Q: What is the starting design, and how does it sit on its target?

A: It is an antibody Fv against a bacterial SpoVG family protein. The structures and binding effects described here all come from computation, not measurement.

Target: MQDAPAPERVSLRVVAHDFAYVSVRLPGVSLSGIQAKRDGMGRVRLVFPVTTGRDGQEYPLMALQPGTLEAVTRAVTTAWAEASRPSQGVH

Starting design: VH: QVQLQQSGPELEKPGASVKISCKASGYNIADKFMNWVKQSHGKSLEWIGLIYSEIDQISYNQKFRGKATLTVDKSSSTAYMDLLSLTSEDSAVYFCARLNFSDFSFDYWGSGTPVTVSS VL: DIELTQSPAIMSASPGEKVTMTCSASSSVSGIHWYQQKSGTSPKRWIYDTSNLASGVPGRFSGSGSGNSYSLTISSVEAEDDATYYCQQNDNNHMTFGSGTKVEIK

This is the structural model for those sequences.
Amino acid sequence: MQDAPAPERVSLRVVAHDFAYVSVRLPGVSLSGIQAKRDGMGRVRLVFPVTTGRDGQEYPLMALQPGTLEAVTRAVTTAWAEASRPSQGVH
Amino acid sequence: QVQLQQSGPELEKPGASVKISCKASGYNIADKFMNWVKQSHGKSLEWIGLIYSEIDQISYNQKFRGKATLTVDKSSSTAYMDLLSLTSEDSAVYFCARLNFSDFSFDYWGSGTPVTVSS
Amino acid sequence: DIELTQSPAIMSASPGEKVTMTCSASSSVSGIHWYQQKSGTSPKRWIYDTSNLASGVPGRFSGSGSGNSYSLTISSVEAEDDATYYCQQNDNNHMTFGSGTKVEIK
């Protein structure tokens, strides 16, 4: 099993210390409408947009293969940690 | 191939300290969360803590705060756990285990390090 | 902390039998992982996110459940299934394991 390559780009809009909106650029496709939740240990879970079926259940509108999901989640985790770093002096 | 090779069995006296190593091959250990788990007498597993040095994250199960200290040497792709002030209650097999980013399962486990604390 | 109660603690089965073991959580969880451990070895990831088989796991294994009630089923046990199976929950800031179900194949 080969590791999936890192996404070409990850963009975050951090709303709270534990919540952000995510856009991802993969080869040949851009994904938006993804949410990210971060726990107190710095672990990130991605939440994909859903539709509601006739049974009242929610179904994801998109899915990533396990290797790609891991690569994207790692990239979001790293980007969020960088965005959370205290500002270094301003000049 | 991902492999986690742990240091060998330890025999120590009460009050001593021990340092257990977990060397990753097939990836750099600093690139993912590494967990440590205690298994007493082949029984239930207890989570000790995690470390992910890429984002400077270390977290401990409250039960093990002050008992265990987690570190990573990025250059050697090796994680370490120090166990302090050993007692017979610390006699166990200790595992390192890698966290899968997508589902938070432990997808690879180390070979295990038996620690025996003699009275 | 979320407590996971596994049942039964020990079970015996003959080759070809269907066996089911359970993992009950003290509070609702989003999913359960299962690990297989043979005597003297390290645990191996067996089932993740409740129902996904890890690579190399035989198709006779299945996982199911939701909320606070989960199960692992072996449709037709084989001698190599002799092991202890641990469930794990890994919800936000809490990581706990069940005490295990030991499966003995006769």
């Amino acid at each position: 099993m080969q590791d999936a390559p890192a996404p070409e780009r990850v963009s975050l809009r951090v709303v709270a210390h534990d919540f952000a909106y995510v856009s991802v650029r993969l080869p040949g496709v851009s994904l938006s409408g993804i949410q990210a939740k971060r726990d107190g240990m710095g672990r990130v879970r991605l939440v994909f947009p859903v539709t509601t079926g006739r049974d009242g259940q929610e179904y994801p509108l998109m899915a990533l293969q396990p290797g790609t999901l891991e690569a994207v989640t790692r990239a979001v985790t790293t980007a969020w940690a960088e965005a959370s770093r205290p500002s270094q002096g301003v000049h | 191939q991902v492999q986690l090779q742990q240091s060998g069995p330890e025999l120590e006296k009460p009050g001593a300290s021990v340092k257990i190593s977990c060397k990753a091959s097939g990836y750099n250990i600093a690139d993912k969360f590494m967990n440590w788990v205690k298994q007493s007498h082949g029984k239930s597993l207890e989570w000790i803590g995690l470390i992910y040095s890429e984002i400077d994250q270390i977290s401990y199960n409250q039960k093990f705060r002050g008992k265990a200290t987690l570190t990573v040497d990025k250059s050697s792709s090796t994680a370490y756990m120090d166990l302090l002030s050993l007692t017979s209650e610390d006699s166990a097999v200790y595992f390192c285990a890698r966290l899968n980013f997508s589902d938070f399962s432990f997808d690879y486990w180390g070979s295990g390090t038996p620690v025996t604390v003699s009275s | 902390d979320i407590e996971l109660t596994q049942s039964p603690a020990i079970m015996s089965a003959s080759p070809g039998e269907k066996v089911t073991m359970t993992c009950s959580a003290s509070s609702s969880v989003s999913g359960i992982h299962w690990y297989q451990q043979k005597s003297g070895t390290s645990p191996k990831r067996w089932i993740y996110d409740t129902s996904n088989l890890a690579s190399g796991v035989p198709g006779r294994f299945s996982g199911s459940g939701s909320g606070n009630s989960y199960s692992l089923t072996i449709s037709s046990v084989e001698a190599e299934d002799d092991a202890t199976y641990y469930c794990q929950q890994n919800d936000n800031n809490h990581m706990t394991f069940g005490s295990g179900t030991k499966v003995e194949i006769k």

Numbering is sequential along each chain. Heavy-chain Phe101 lies against the target's helical residues Glu70, Thr73, Arg74 and Thr77, while heavy-chain Asp31 forms a salt bridge with Arg74. Heavy-chain Leu99 and Phe104 meet the target strand carrying Arg43, and both chains surround the target's loop residue Met41. Each round is compared with the template, the best design so far.

Q: The first round introduces heavy-chain p.Phe104His in CDR-H3. What happens to binding?

A: Predicted binding increases, and this becomes the template. Phenylalanine rests against target Arg43, Val44 and Arg45. Histidine keeps both arginine contacts and hydrogen-bonds to the Val44 backbone, while heavy-chain Phe101 gains a backbone hydrogen bond to target Glu70. A ring with polar nitrogens probably suits the strand's exposed backbone.

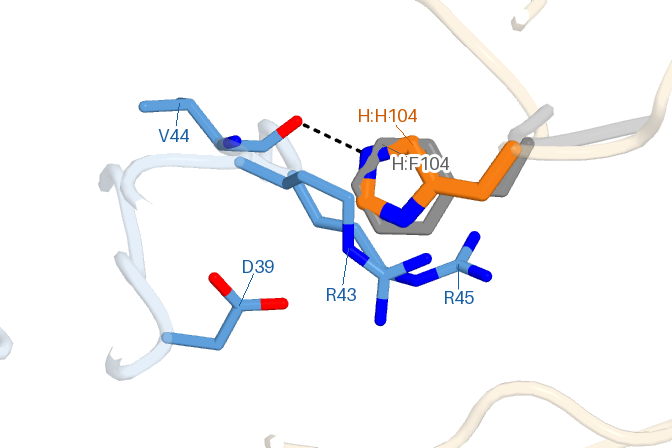
Heavy-chain p.Phe104His, with the old side chain gray, the new one orange, and target Asp39, Arg43, Val44 and Arg45 blue. Throughout, dashed lines are the polar contacts of just the one model drawn; only those that persist from model to model count as bonds in the text.

Q: With heavy-chain p.Ile55Val in CDR-H2, is binding increased, decreased or unchanged?

A: Decreased, by prediction, so the template stands. Valine keeps isoleucine's contact with target Ala81 and adds Glu82, but heavy-chain Asp31 and Phe101 lose their backbone hydrogen bonds to target Arg74 and Glu70. The shorter side chain may change how the antibody settles on the helix.

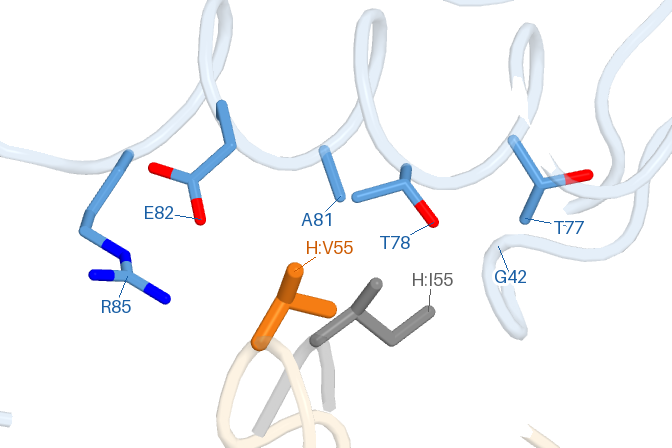
Heavy-chain p.Ile55Val beside target Gly42, Thr77, Thr78, Ala81, Glu82 and Arg85.

Q: Does heavy-chain p.Glu54Trp, also in CDR-H2, raise binding?

A: It doesn't; predicted binding falls sharply, and glutamate stays. Glutamate only grazes target Thr78 and Arg85, whereas tryptophan leans on Thr78. The contacts don't explain so large a loss, though an acid may suit these arginine-rich surroundings better than a bulky ring.

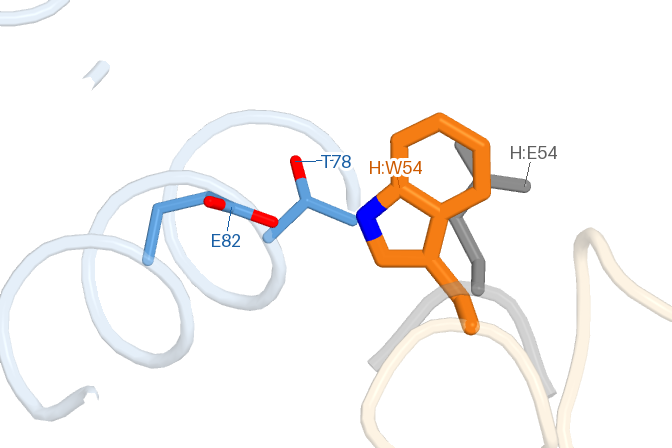
Heavy-chain p.Glu54Trp near target Thr78 and Glu82.

Q: Are heavy-chain p.Asp103Ile and p.Asp107Tyr together enhancing, neutral or detrimental?

A: Strongly detrimental in the prediction, and neither is kept. In the template's CDR-H3, Asp103 hydrogen-bonds through its backbone to target Arg45, and Asp107 sits near the like-charged target Glu70. Removing that repulsion sounds helpful, but the variant cannot be placed reliably on the target, so its contacts are unknown and neither substitution can be singled out.

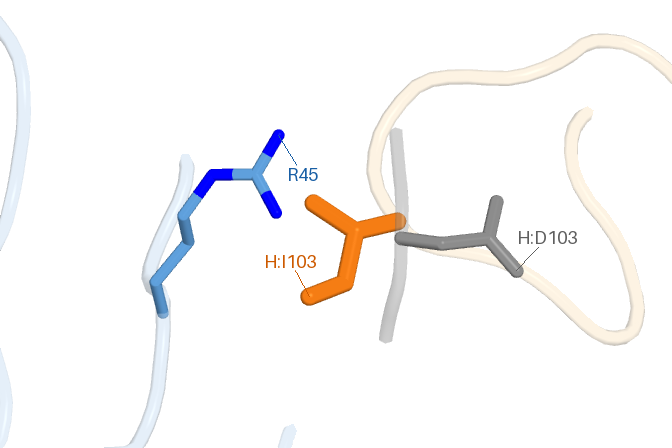
Heavy-chain p.Asp103Ile near target Arg45, with the variant overlaid on the template's pose.

Q: What happens with heavy-chain p.Gly26Tyr and light-chain p.Gly31Tyr, each in its chain's first CDR?

A: Modelled binding increases, and both enter the template. Neither glycine has a steady target contact. Light-chain Tyr31 now lies against target Arg45, and heavy-chain His104 gains packing against target Val44, while heavy-chain Tyr26 still makes no lasting contact. Aromatic rings pair well with arginine, making the light-chain change a plausible contributor, but the two are not tested separately.

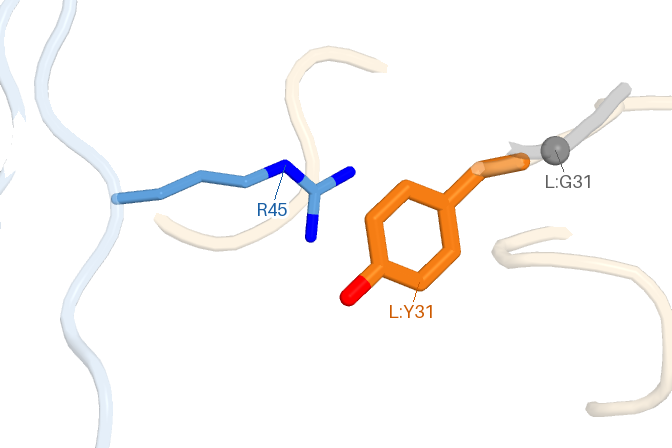
Light-chain p.Gly31Tyr beside target Arg45.

Q: How would you classify heavy-chain p.Phe33Tyr in CDR-H1?

A: Binding is predicted to decrease, so phenylalanine stays. It touches target Arg43 and Thr77, spanning strand and helix. Tyrosine keeps Arg43 and hydrogen-bonds to the target's Gly42 backbone, but leaves Thr77. Heavy-chain Asp56 also loses its salt bridge to target Arg85. Accommodating the hydroxyl seems to cost more than the new bonding returns.

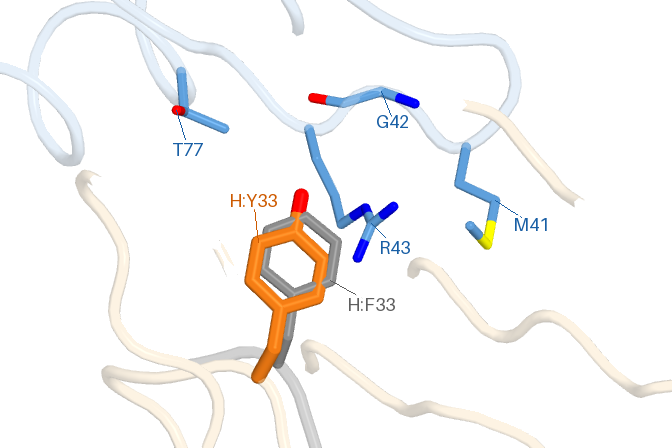
Heavy-chain p.Phe33Tyr among target Met41, Gly42, Arg43 and Thr77.

Q: Does heavy-chain p.Glu54Trp raise binding on the current template?

A: It doesn't; it lowers predicted binding, and the template is unchanged. Here glutamate already rests on target Thr78, and tryptophan does the same. The ring apparently gives up a charge without finding a new partner.

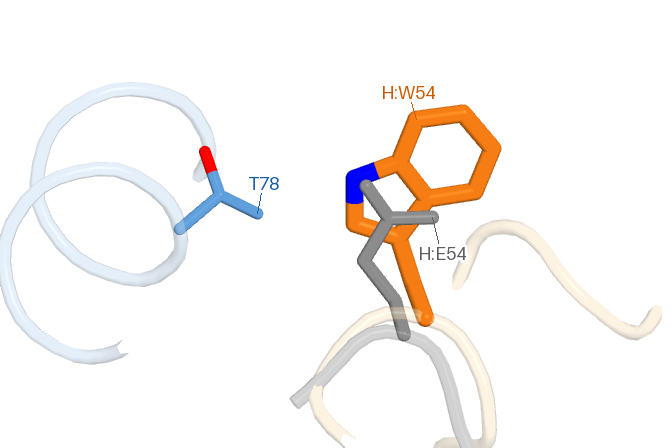
Heavy-chain p.Glu54Trp against target Thr78.

Q: What is the effect on affinity of heavy-chain p.Asn100Thr in CDR-H3?

A: Enhancing, as computed, and it joins the template. Both residues merely brush target Glu70, but nearby heavy-chain Ser102 now hydrogen-bonds to Glu70 through both backbone and side chain. Some packing against target Thr78 and Val44 is lost. The benefit looks indirect: branched threonine may favor a loop shape that presents the serine well.

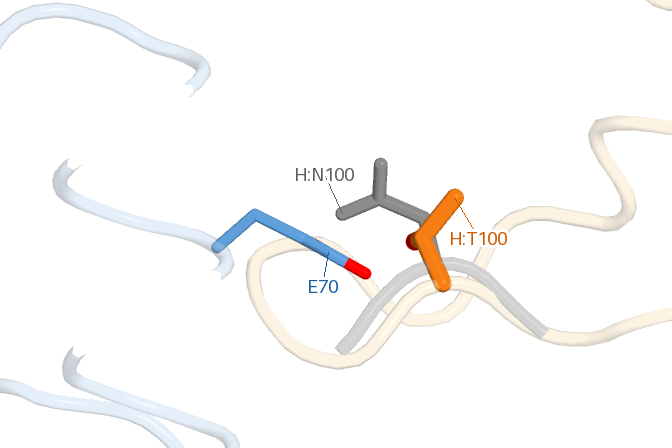
Heavy-chain p.Asn100Thr near target Glu70.

Q: Next come heavy-chain p.Asp103Thr and light-chain p.Asp49Glu, in CDR-H3 and CDR-L2. What happens to binding?

A: Predicted binding stays about level, and neither is adopted. Threonine preserves the backbone hydrogen bond to target Arg45, and glutamate preserves the salt bridge to it. Heavy-chain Ser102 and His104 add Arg45 contacts without evident benefit. The pair is probably tolerated because a backbone bond needs no particular side chain and the light chain keeps its charge.

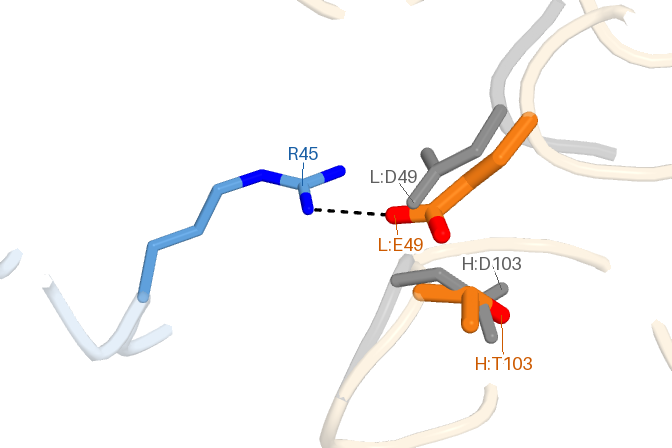
Heavy-chain p.Asp103Thr and light-chain p.Asp49Glu around target Arg45.

Q: Is binding increased, decreased or unchanged by heavy-chain p.Leu99Trp in CDR-H3?

A: Greatly decreased in the model, so leucine stays. Both side chains touch target Arg43. With tryptophan, however, heavy-chain Phe33, Ile55 and Asp56 lose target Arg43, Ala81 and Arg85 respectively, although new hydrogen bonds form elsewhere. The large ring probably displaces its neighbors.

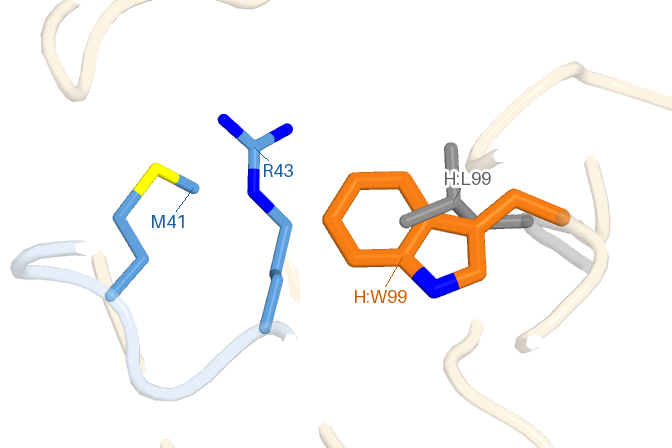
Heavy-chain p.Leu99Trp beside target Met41 and Arg43.

Q: Do heavy-chain p.Ser102Tyr and light-chain p.Asn90Tyr, each in its chain's third CDR, raise binding?

A: They don't; predicted binding drops steeply, and both are set aside. Heavy-chain Tyr102 keeps target Leu69 and adds Thr73, but lacks serine's side-chain bond to Glu70. Light-chain Tyr90 keeps the backbone bond to target Arg43 while its packing shifts from Arg43 to Met41. Heavy-chain Phe33 loses both its partners, and heavy-chain Leu50 loses Met41. Crowding is plausible, from either ring or both.

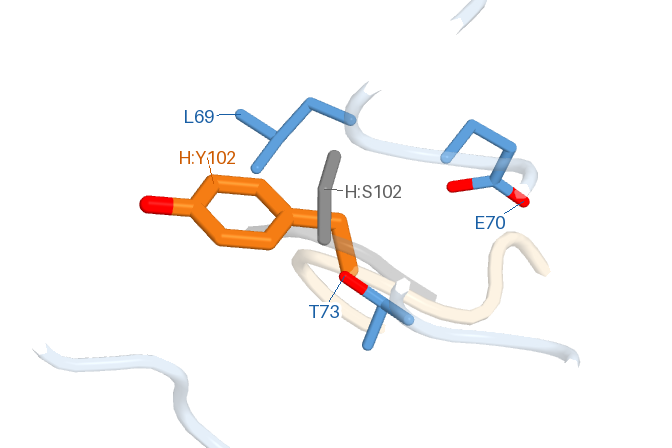
Heavy-chain p.Ser102Tyr beside target Leu69, Glu70 and Thr73.

Q: Are heavy-chain p.Phe101His and light-chain p.Asn93Ser, in those same loops, enhancing, neutral or detrimental?

A: Roughly neutral by prediction, so the template stands. Histidine retains phenylalanine's contacts with target Glu70, Thr73 and Arg74, but not Thr77. Serine gives up asparagine's hydrogen bond to the target's Gly40 backbone and only skims Met41 and Arg43. Heavy-chain Glu54 gains a salt bridge to target Arg74 and a hydrogen bond to Thr78, which may offset the losses.

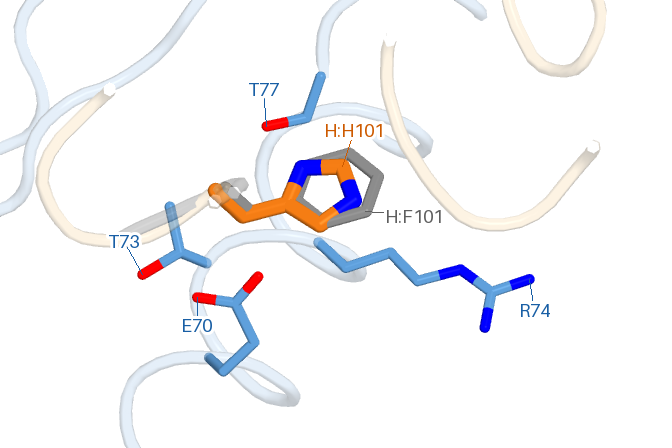
Heavy-chain p.Phe101His against target Glu70, Thr73, Arg74 and Thr77.

Q: What happens to binding with heavy-chain p.Phe101Arg and p.Ser102Asn?

A: It is expected to decrease greatly, and neither is kept. Arginine forms a salt bridge with target Glu70, but sits near the positive Arg74 and loses both the Thr77 contact and the backbone bond to Glu70. Asparagine keeps target Leu69 and bonds to the backbone of Pro66 and Glu70, replacing serine's hold on the Glu70 side chain. Charge repulsion and altered bonding could each contribute.

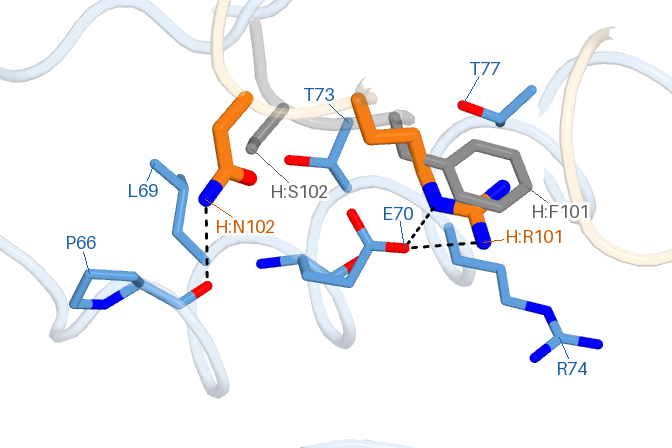
Heavy-chain p.Phe101Arg and p.Ser102Asn with target Pro66, Leu69, Glu70, Thr73, Arg74 and Thr77.

Q: How would you classify heavy-chain p.Leu99Lys?

A: Predicted binding is much decreased, and leucine remains. Lysine hardly reaches target Arg43, where leucine sits snugly. Heavy-chain Phe33 loses target Arg43 and Thr77, and heavy-chain Leu50 loses target Met41. A positive charge is a poor neighbor for arginine, and together with the tryptophan result this suggests a need for a medium-sized, nonpolar side chain.

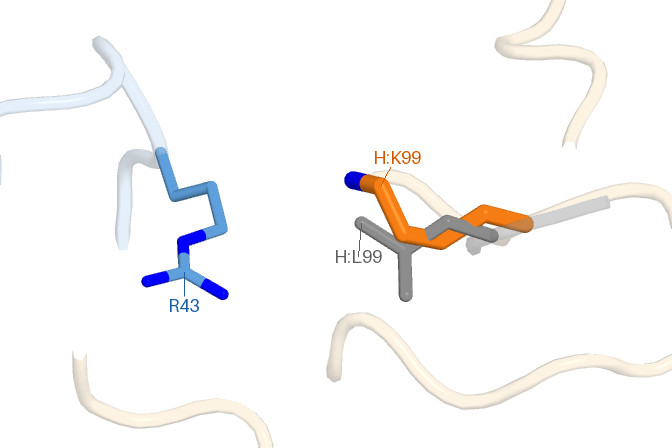
Heavy-chain p.Leu99Lys near target Arg43.

Q: Does heavy-chain p.Ser102Asp raise binding?

A: It doesn't; computed binding is far lower, so serine stays. Aspartate keeps the contact with target Leu69 and the backbone bond to Glu70, but replaces a hydrogen-bond donor with a negative charge beside that glutamate. Light-chain Asp49 also loses its salt bridge to target Arg45. Repulsion likely adds to the loss of serine's side-chain bond, a loss shared by the tyrosine and asparagine variants.

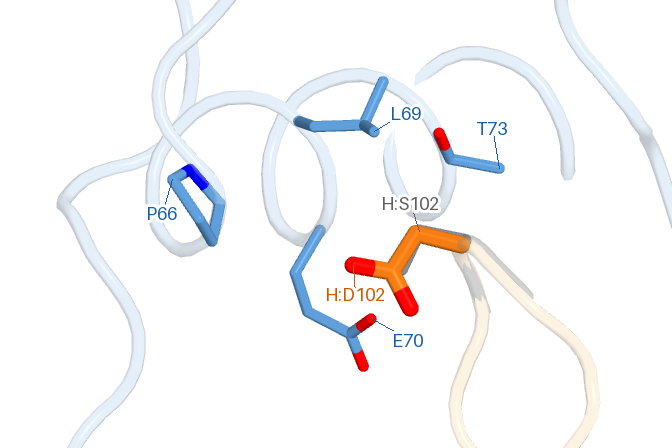
Heavy-chain p.Ser102Asp beside target Pro66, Leu69, Glu70 and Thr73.

Q: What is the effect on affinity of heavy-chain p.Asp31Tyr in CDR-H1 with heavy-chain p.Phe101Trp?

A: Strongly detrimental, as predicted, and the template is retained. Tyrosine still touches target Arg74 but cannot form aspartate's salt bridge. Tryptophan keeps all of phenylalanine's contacts, yet heavy-chain Phe33, Ile55 and Asp56 lose target Thr77, Ala81 and Arg85. A new bridge from heavy-chain Glu54 to Arg74 does not rescue the design. The lost charge, the added bulk or both may be responsible.

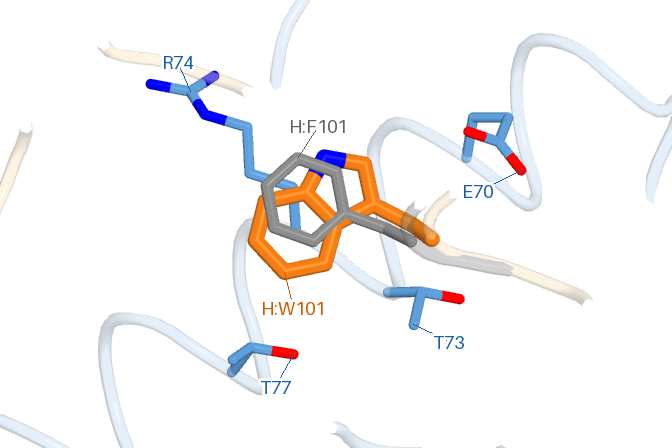
Heavy-chain p.Phe101Trp against target Glu70, Thr73, Arg74 and Thr77.

Q: Which design is best overall?

A: The one carrying heavy-chain p.Gly26Tyr, p.Asn100Thr and p.Phe104His with light-chain p.Gly31Tyr. It is predicted to bind far better than the start, with a confidently modelled interface.

Final design: VH: QVQLQQSGPELEKPGASVKISCKASYYNIADKFMNWVKQSHGKSLEWIGLIYSEIDQISYNQKFRGKATLTVDKSSSTAYMDLLSLTSEDSAVYFCARLTFSDHSFDYWGSGTPVTVSS VL: DIELTQSPAIMSASPGEKVTMTCSASSSVSYIHWYQQKSGTSPKRWIYDTSNLASGVPGRFSGSGSGNSYSLTISSVEAEDDATYYCQQNDNNHMTFGSGTKVEIK

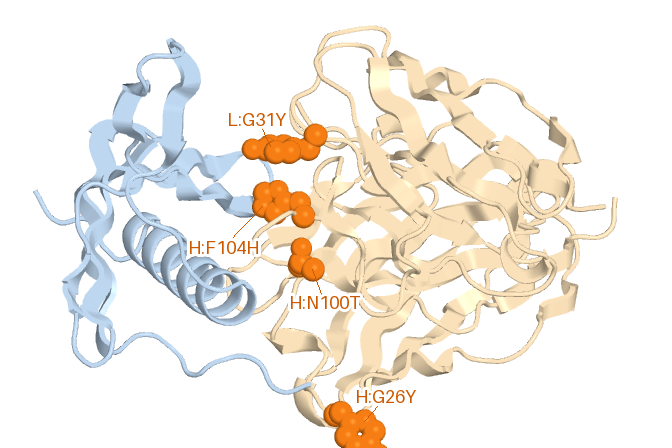
The final complex, with the target pale blue, the binder pale orange and side chains that differ from the start as orange spheres.

Q: What does this target want from a binder?

A: Along the target strand, the predictions favor a medium-sized hydrophobe at heavy-chain 99 against Arg43 and a hydrogen-bonding ring at heavy-chain 104 for the Val44 backbone. Target Arg45 takes an acid at light-chain 49 and, on evidence from a paired change, tyrosine at light-chain 31. Target Met41 stays enclosed by heavy-chain Trp47, Leu50, Gln57 and Ser59 and light-chain Met95.

Along the helix, they favor a modest ring at heavy-chain 101 and a small hydrogen-bond donor at heavy-chain 102 for target Glu70, supported by heavy-chain Thr100. Heavy-chain Phe33 links helix and strand, heavy-chain Ile55 covers target Ala81, and heavy-chain Asp31 and Asp56 pair with target Arg74 and Arg85.

They disfavor tryptophan at heavy-chain 54 or 99, a hydroxyl on the heavy-chain 33 ring, a shorter side chain at heavy-chain 55, positive charge beside target Arg43 and negative charge at heavy-chain 102. A new contact seems to offer little when it unsettles the neighboring ones.